Designing a minibinder against a CBS domain protein

One leucine in this site, near the end of a helix, offers a binder both a greasy side chain to lean on and a backbone to hydrogen-bond with. It belongs to our target, a CBS domain-containing protein from Bacillota. All the structures and binding outcomes here come from computation, and none has been measured.

Target: MNVISLVTPKAQVAYLYDDFTIRQGLEKLRAHGYTAIPVLSREGQYLGTVSEGDFLWQILDQNDNSLRSQEKLPLRRILRKGFNPAVRIDVTMGELLERSMRQSFIPVVDDRGAFVGIVTRQTIIRRLTKPNVDLDEDACYVMTPACSSGVMDASRN

Starting binder: SNLKEKLVSYIIDLLLPNPEKGEEEWLPKYAVYAFKKMQKKMFELAEKGKSEEEIKKEIYKLYEELKKEDEELVAAQ

The leucine is the target's L128. The 77-residue binder meets it and its surroundings mainly through helices 1 and 2. Residues numbered up to 77 below are the binder's, and higher numbers are the target's. Each variant is built on, and compared with, the best design so far, the incumbent.

Variant 1. Computed for Q39R: essentially unaltered binding to the target. On binder helix 2, Q39 hydrogen-bonds to the backbone of target L128. The longer arginine keeps that bond and also reaches the backbone of K130. Small contacts come and go elsewhere, perhaps offsetting the gain, and the starting design stays the incumbent.

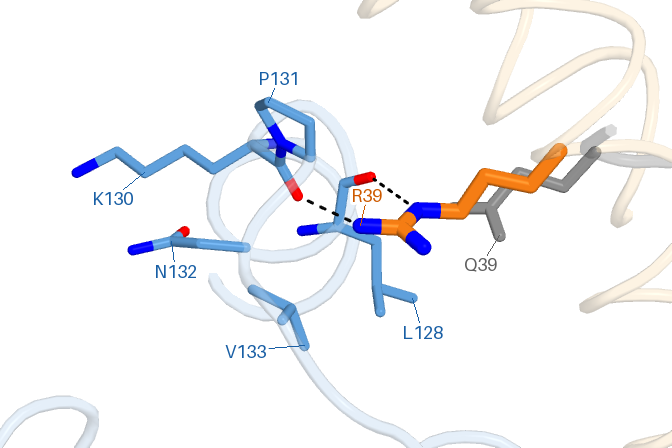
Q39R beside target L128, K130 and V133, with the old side chain gray, the new one orange and target residues blue. The close-ups each come from a single predicted structure, whose polar contacts are dashed; the discussion ignores those that don't recur across predictions.

Variant 2. Together, E5R and L15R probably leave the binder holding the target far less tightly, the prediction says. On helix 1, E5 hydrogen-bonds to target Q122 and L15 rests on M101. The variant finds no reliable pose. One arginine brings positive charge near target R126 and the other puts charge on a greasy contact, so either could be responsible.

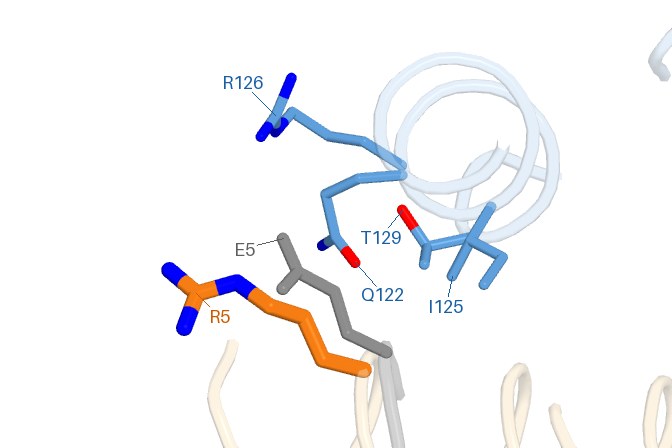
E5R laid onto the earlier design's pose, near target Q122, I125, R126 and T129.

Variant 3. V32I with D70Y: a better binder, as predicted. The pose shifts, and position 32 on helix 2 trades target E98 and L135 for G94. Glycine has no side chain, which may leave room for the slightly larger isoleucine. Position 70, on helix 3, makes no lasting target contact before or after, but the credit cannot be divided. Both replacements enter the incumbent.

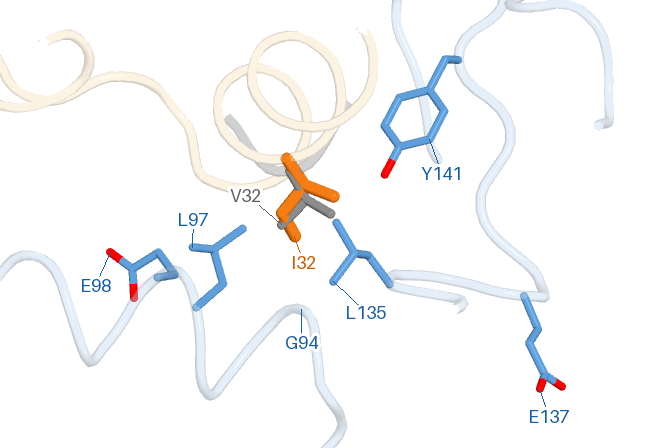
V32I among target G94, L97, E98 and L135.

Variant 4. Introducing F35G into the binder sharply lowers its predicted affinity. The F35 ring on helix 2 lies against target L97, L128 and L135, and without it no convincing pose emerges. Glycine likely leaves this hydrophobic patch uncovered, and it may loosen the helix too.

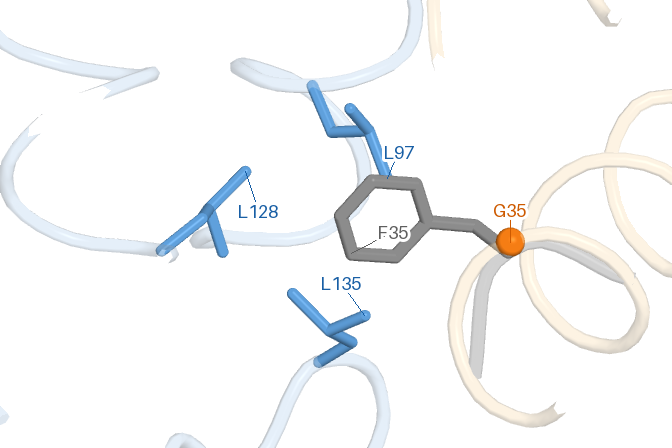
F35G laid onto the earlier design's pose, facing target L97, L128 and L135.

Variant 5. Computed for I32L with F35Y: weaker binding. In a shifted pose, L32 keeps target G94 and adds L97, while Y35 holds L97 and L135 but loses L128. New contacts elsewhere, including with M101, do not make up the difference. A hydroxyl may sit poorly among leucines, though the change at 32 could matter as well.

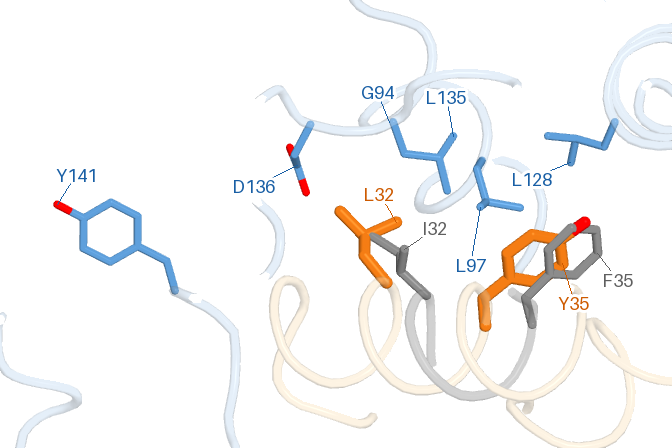
I32L and F35Y with target G94, L97, L128 and L135.

Variant 6. I32W and F35L probably leave the modelled binder gripping the target much less tightly. The pose moves again. Tryptophan leaves target G94 for M93, L97 and L135, and the smaller L35 no longer reaches L135. Both new side chains are hydrophobic, which suggests that shape matters here as well as greasiness.

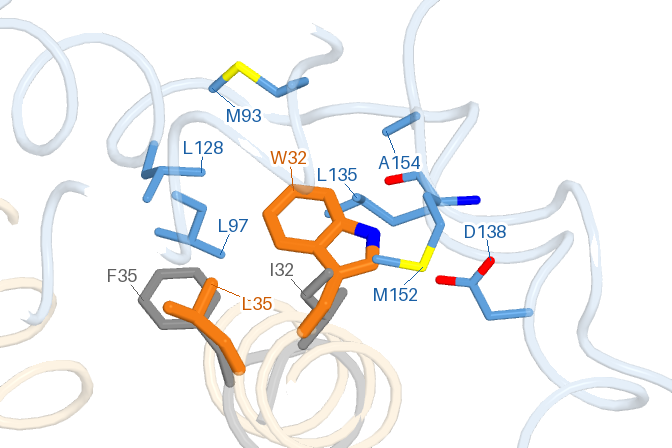
I32W and F35L with target M93, L97, L128 and L135.

Variant 7. E5T: a worse binder in the prediction. In the incumbent, E5 hydrogen-bonds to target Q122, lies along I125 and T129, and forms a salt bridge with R126. Threonine only grazes I125 and T129, and the pose shifts. It seems to lack both the reach and the negative charge that this spot rewards.

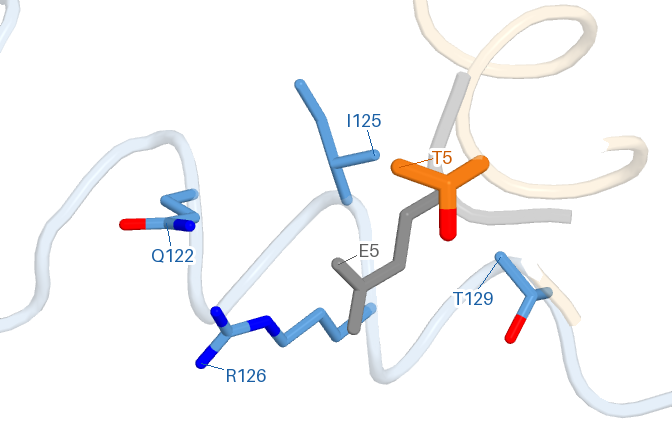
E5T near target Q122, I125, R126 and T129.

Variant 8. Introducing K36N and Q39R raises the binder's predicted affinity. On helix 2, N36 rests on target L135 as the lysine did. R39 now lies against L128 and hydrogen-bonds to the backbone of L128, K130 and V133, a natural job for a side chain rich in hydrogen-bond donors. Q39R alone was neutral in the starting design, so the gain may depend on N36 or the earlier replacements. Both join the incumbent.

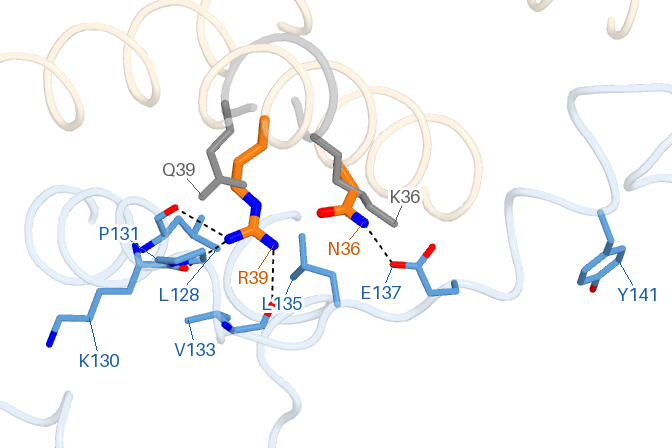
K36N and Q39R beside target L128, K130, V133 and L135.

Variant 9. Computed for I12F with L73G: weaker binding. On helix 1, F12 adds target S100, M101 and L128 to the isoleucine's L97 and I125, but binder F35 loses L135. On helix 3, G73 gives up the leucine's contact with M143. The ring may crowd its neighbors, or glycine may weaken its helix. Either way, touching more residues does not ensure a better design.

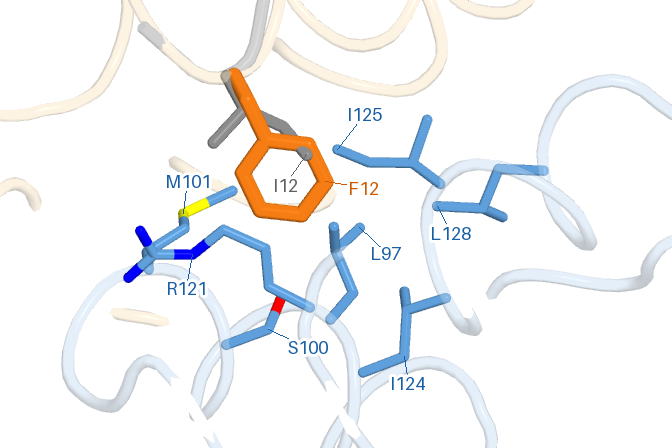
I12F among target L97, S100, M101, I125 and L128.

Variant 10. L16V probably leaves the binder holding the target more tightly, according to the model. In the loop after helix 1, valine sits on target M101 just as leucine did, and a salt bridge appears between binder D13 and target R121. The shorter side chain may let this end of the helix settle, though the contact at 16 does not itself explain the gain. L16V is carried forward.

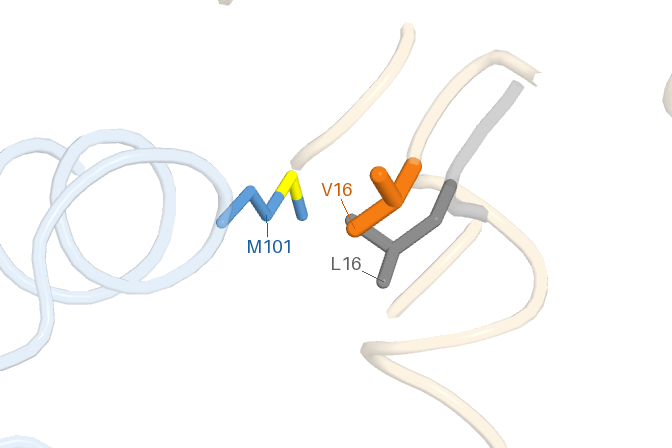
L16V next to target M101.

Variant 11. Y30V: no real change in predicted binding. Y30, on helix 2, lies against target M143, whereas valine only brushes V142 and M143. The ring's contact apparently contributes little, and the incumbent stays.

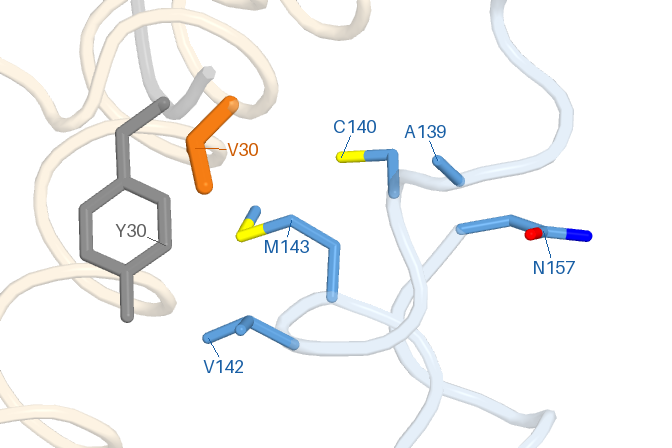
Y30V near target V142 and M143.

Variant 12. Introducing I32M lowers the binder's predicted affinity. Isoleucine touches target G94 and L135, while methionine keeps G94 but exchanges L135 for L97. The leucine and tryptophan tried here also reached L97 in weaker variants. A compact side chain, branched close to the backbone, may simply fit best.

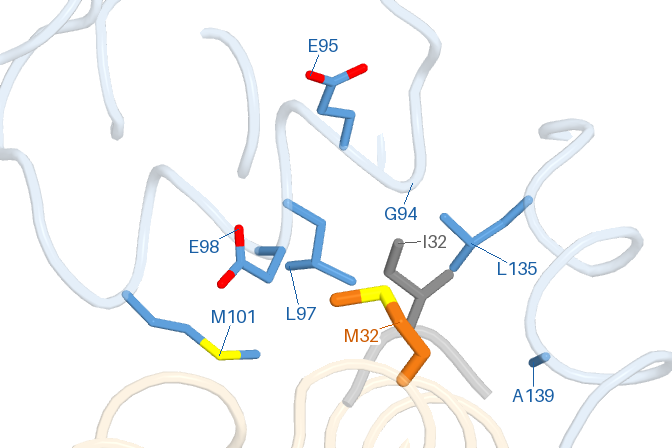
I32M among target G94, L97 and L135.

Variant 13. Computed for E25G with N36H: about the same binding. Glycine removes a binder loop charge that sat close to the like-charged target E98, and it just grazes R102. Meanwhile H36 slips off L135, barely meeting D136, and the salt bridge from binder D13 to R121 disappears. Relief and loss may cancel, and neither replacement is kept.

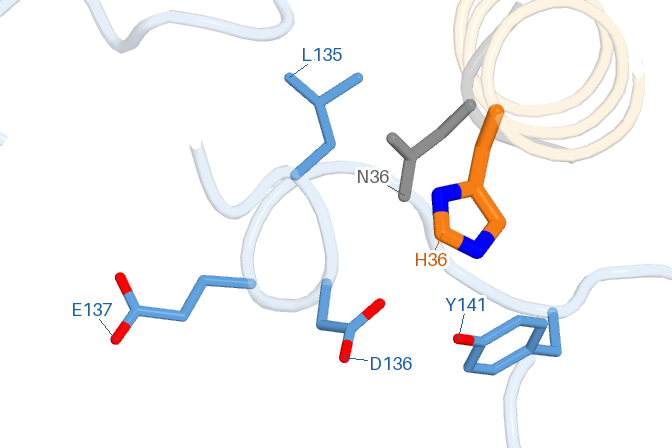
N36H near target L135 and D136.

Variant 14. E25L and F35R probably leave the binder far less tightly bound in the model. No dependable pose is found. Since losing E25 was tolerated in the previous variant and losing the F35 ring was not in variant 4, the likelier cause is arginine's charge facing target L97, L128 and L135.

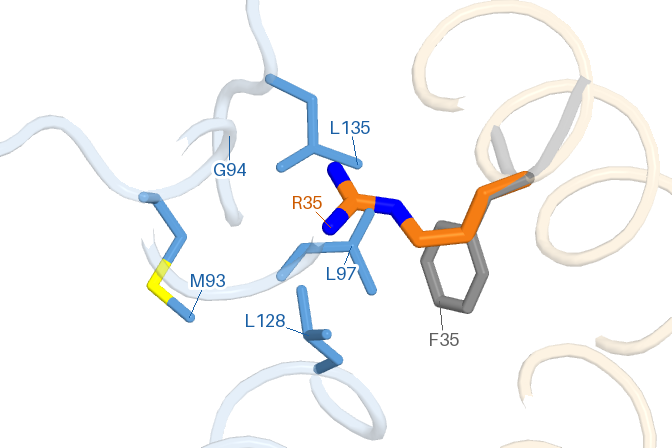
F35R laid onto the earlier design's pose, facing target L97, L128 and L135.

Variant 15. Y33W with L73R: predicted binding is about unchanged. On helix 2, the larger ring trades target C140 for V142 and keeps M143. Position 73 only skims M143 with either side chain. This part of the interface looks accommodating, and the incumbent stands.

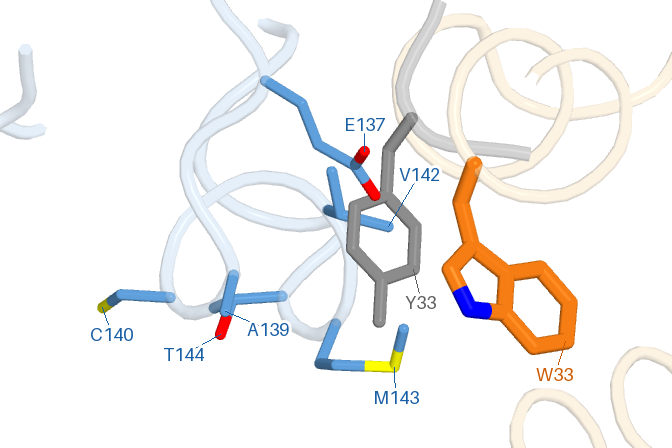
Y33W beside target C140, V142 and M143.

Variant 16. Introducing F43E greatly lowers the binder's predicted affinity. F43, on helix 2, covers target T129, K130 and P131, whereas glutamate makes no stable contact despite the nearby lysine. As the pose shifts, binder V8 loses L128 and T129, and R39 loses its bond to the K130 backbone. The ring seems to brace the contacts around it.

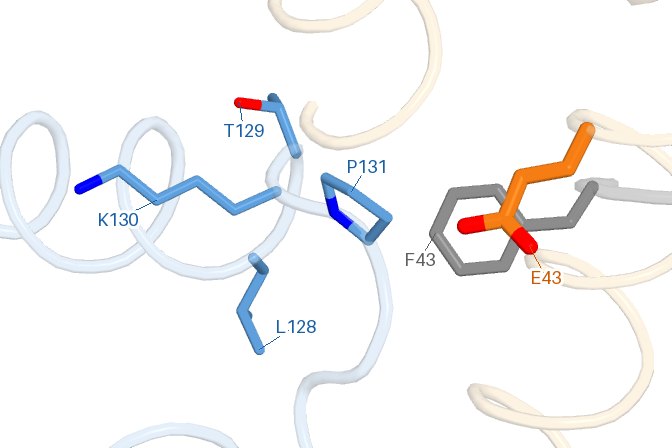
F43E beside target T129, K130 and P131.

Variant 17. Computed for Y33F: practically unaltered binding. Without the hydroxyl, the ring keeps target M143 and lets go of C140. Neither the hydroxyl nor that contact appears to matter much, and the incumbent is retained.

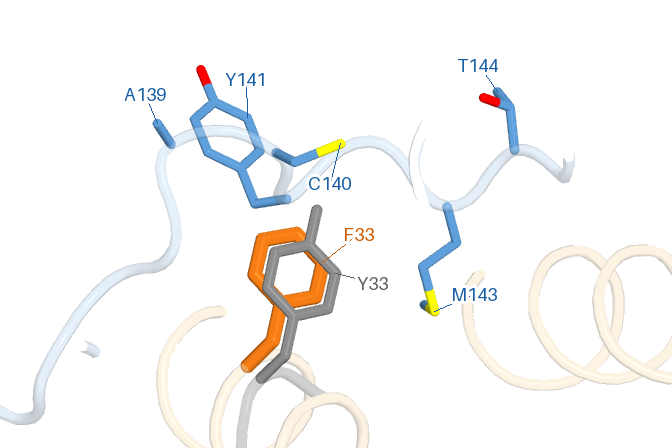
Y33F near target C140 and M143.

Variant 18. R39K and F43Y probably leave the modelled binder much less tightly attached. Lysine still bonds to the backbone of target L128 and K130 but misses V133. Y43 gains a hydrogen bond to the T129 backbone, yet its ring rests only on P131, and binder K4, V8 and A31 lose contacts too. Both replacements look conservative, and their shares of the loss cannot be separated.

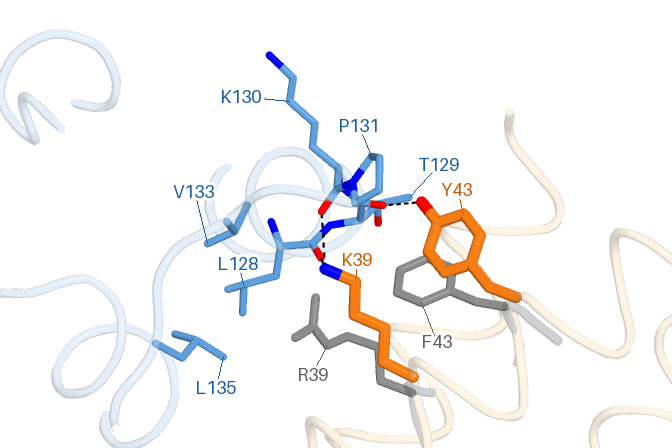
R39K and F43Y with target L128, T129, K130, P131 and V133.

The best design overall is variant 10, which carries L16V, V32I, K36N, Q39R and D70Y. It is predicted to bind far better than the start, with a confidently modelled interface.

Final binder: SNLKEKLVSYIIDLLVPNPEKGEEEWLPKYAIYAFNKMRKKMFELAEKGKSEEEIKKEIYKLYEELKKEYEELVAAQ

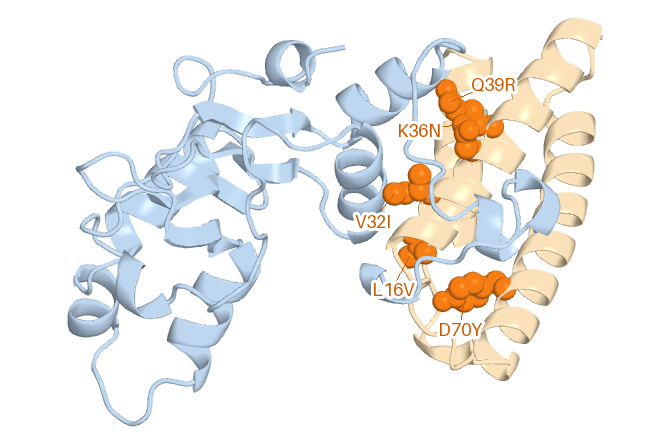
The final complex, with the target pale blue, the binder pale orange and side chains that differ from the start as orange spheres.

What does this target want? The predictions favor phenylalanine at binder position 35, against target L97, L128 and L135, and another at 43, over T129 to P131. They favor glutamate at 5, within reach of Q122 and R126, and isoleucine at 32, beside G94. Valine is preferred to leucine at 16, on M101, and the hydrophobic V8, I12 and L15 fill out the helix 1 face. Arginine at 39, bonding to the target backbone from L128 to V133, is favored in company with asparagine at 36.

Binder positions 30 and 33, near target M143, look more forgiving. The predictions argue against stripping or charging the rings at 35 and 43, shortening the glutamate at 5, or lengthening the side chain at 32. Even mild replacements at these positions deserve caution, since variants with tyrosine in place of either phenylalanine, each paired with another change, are predicted to bind less well.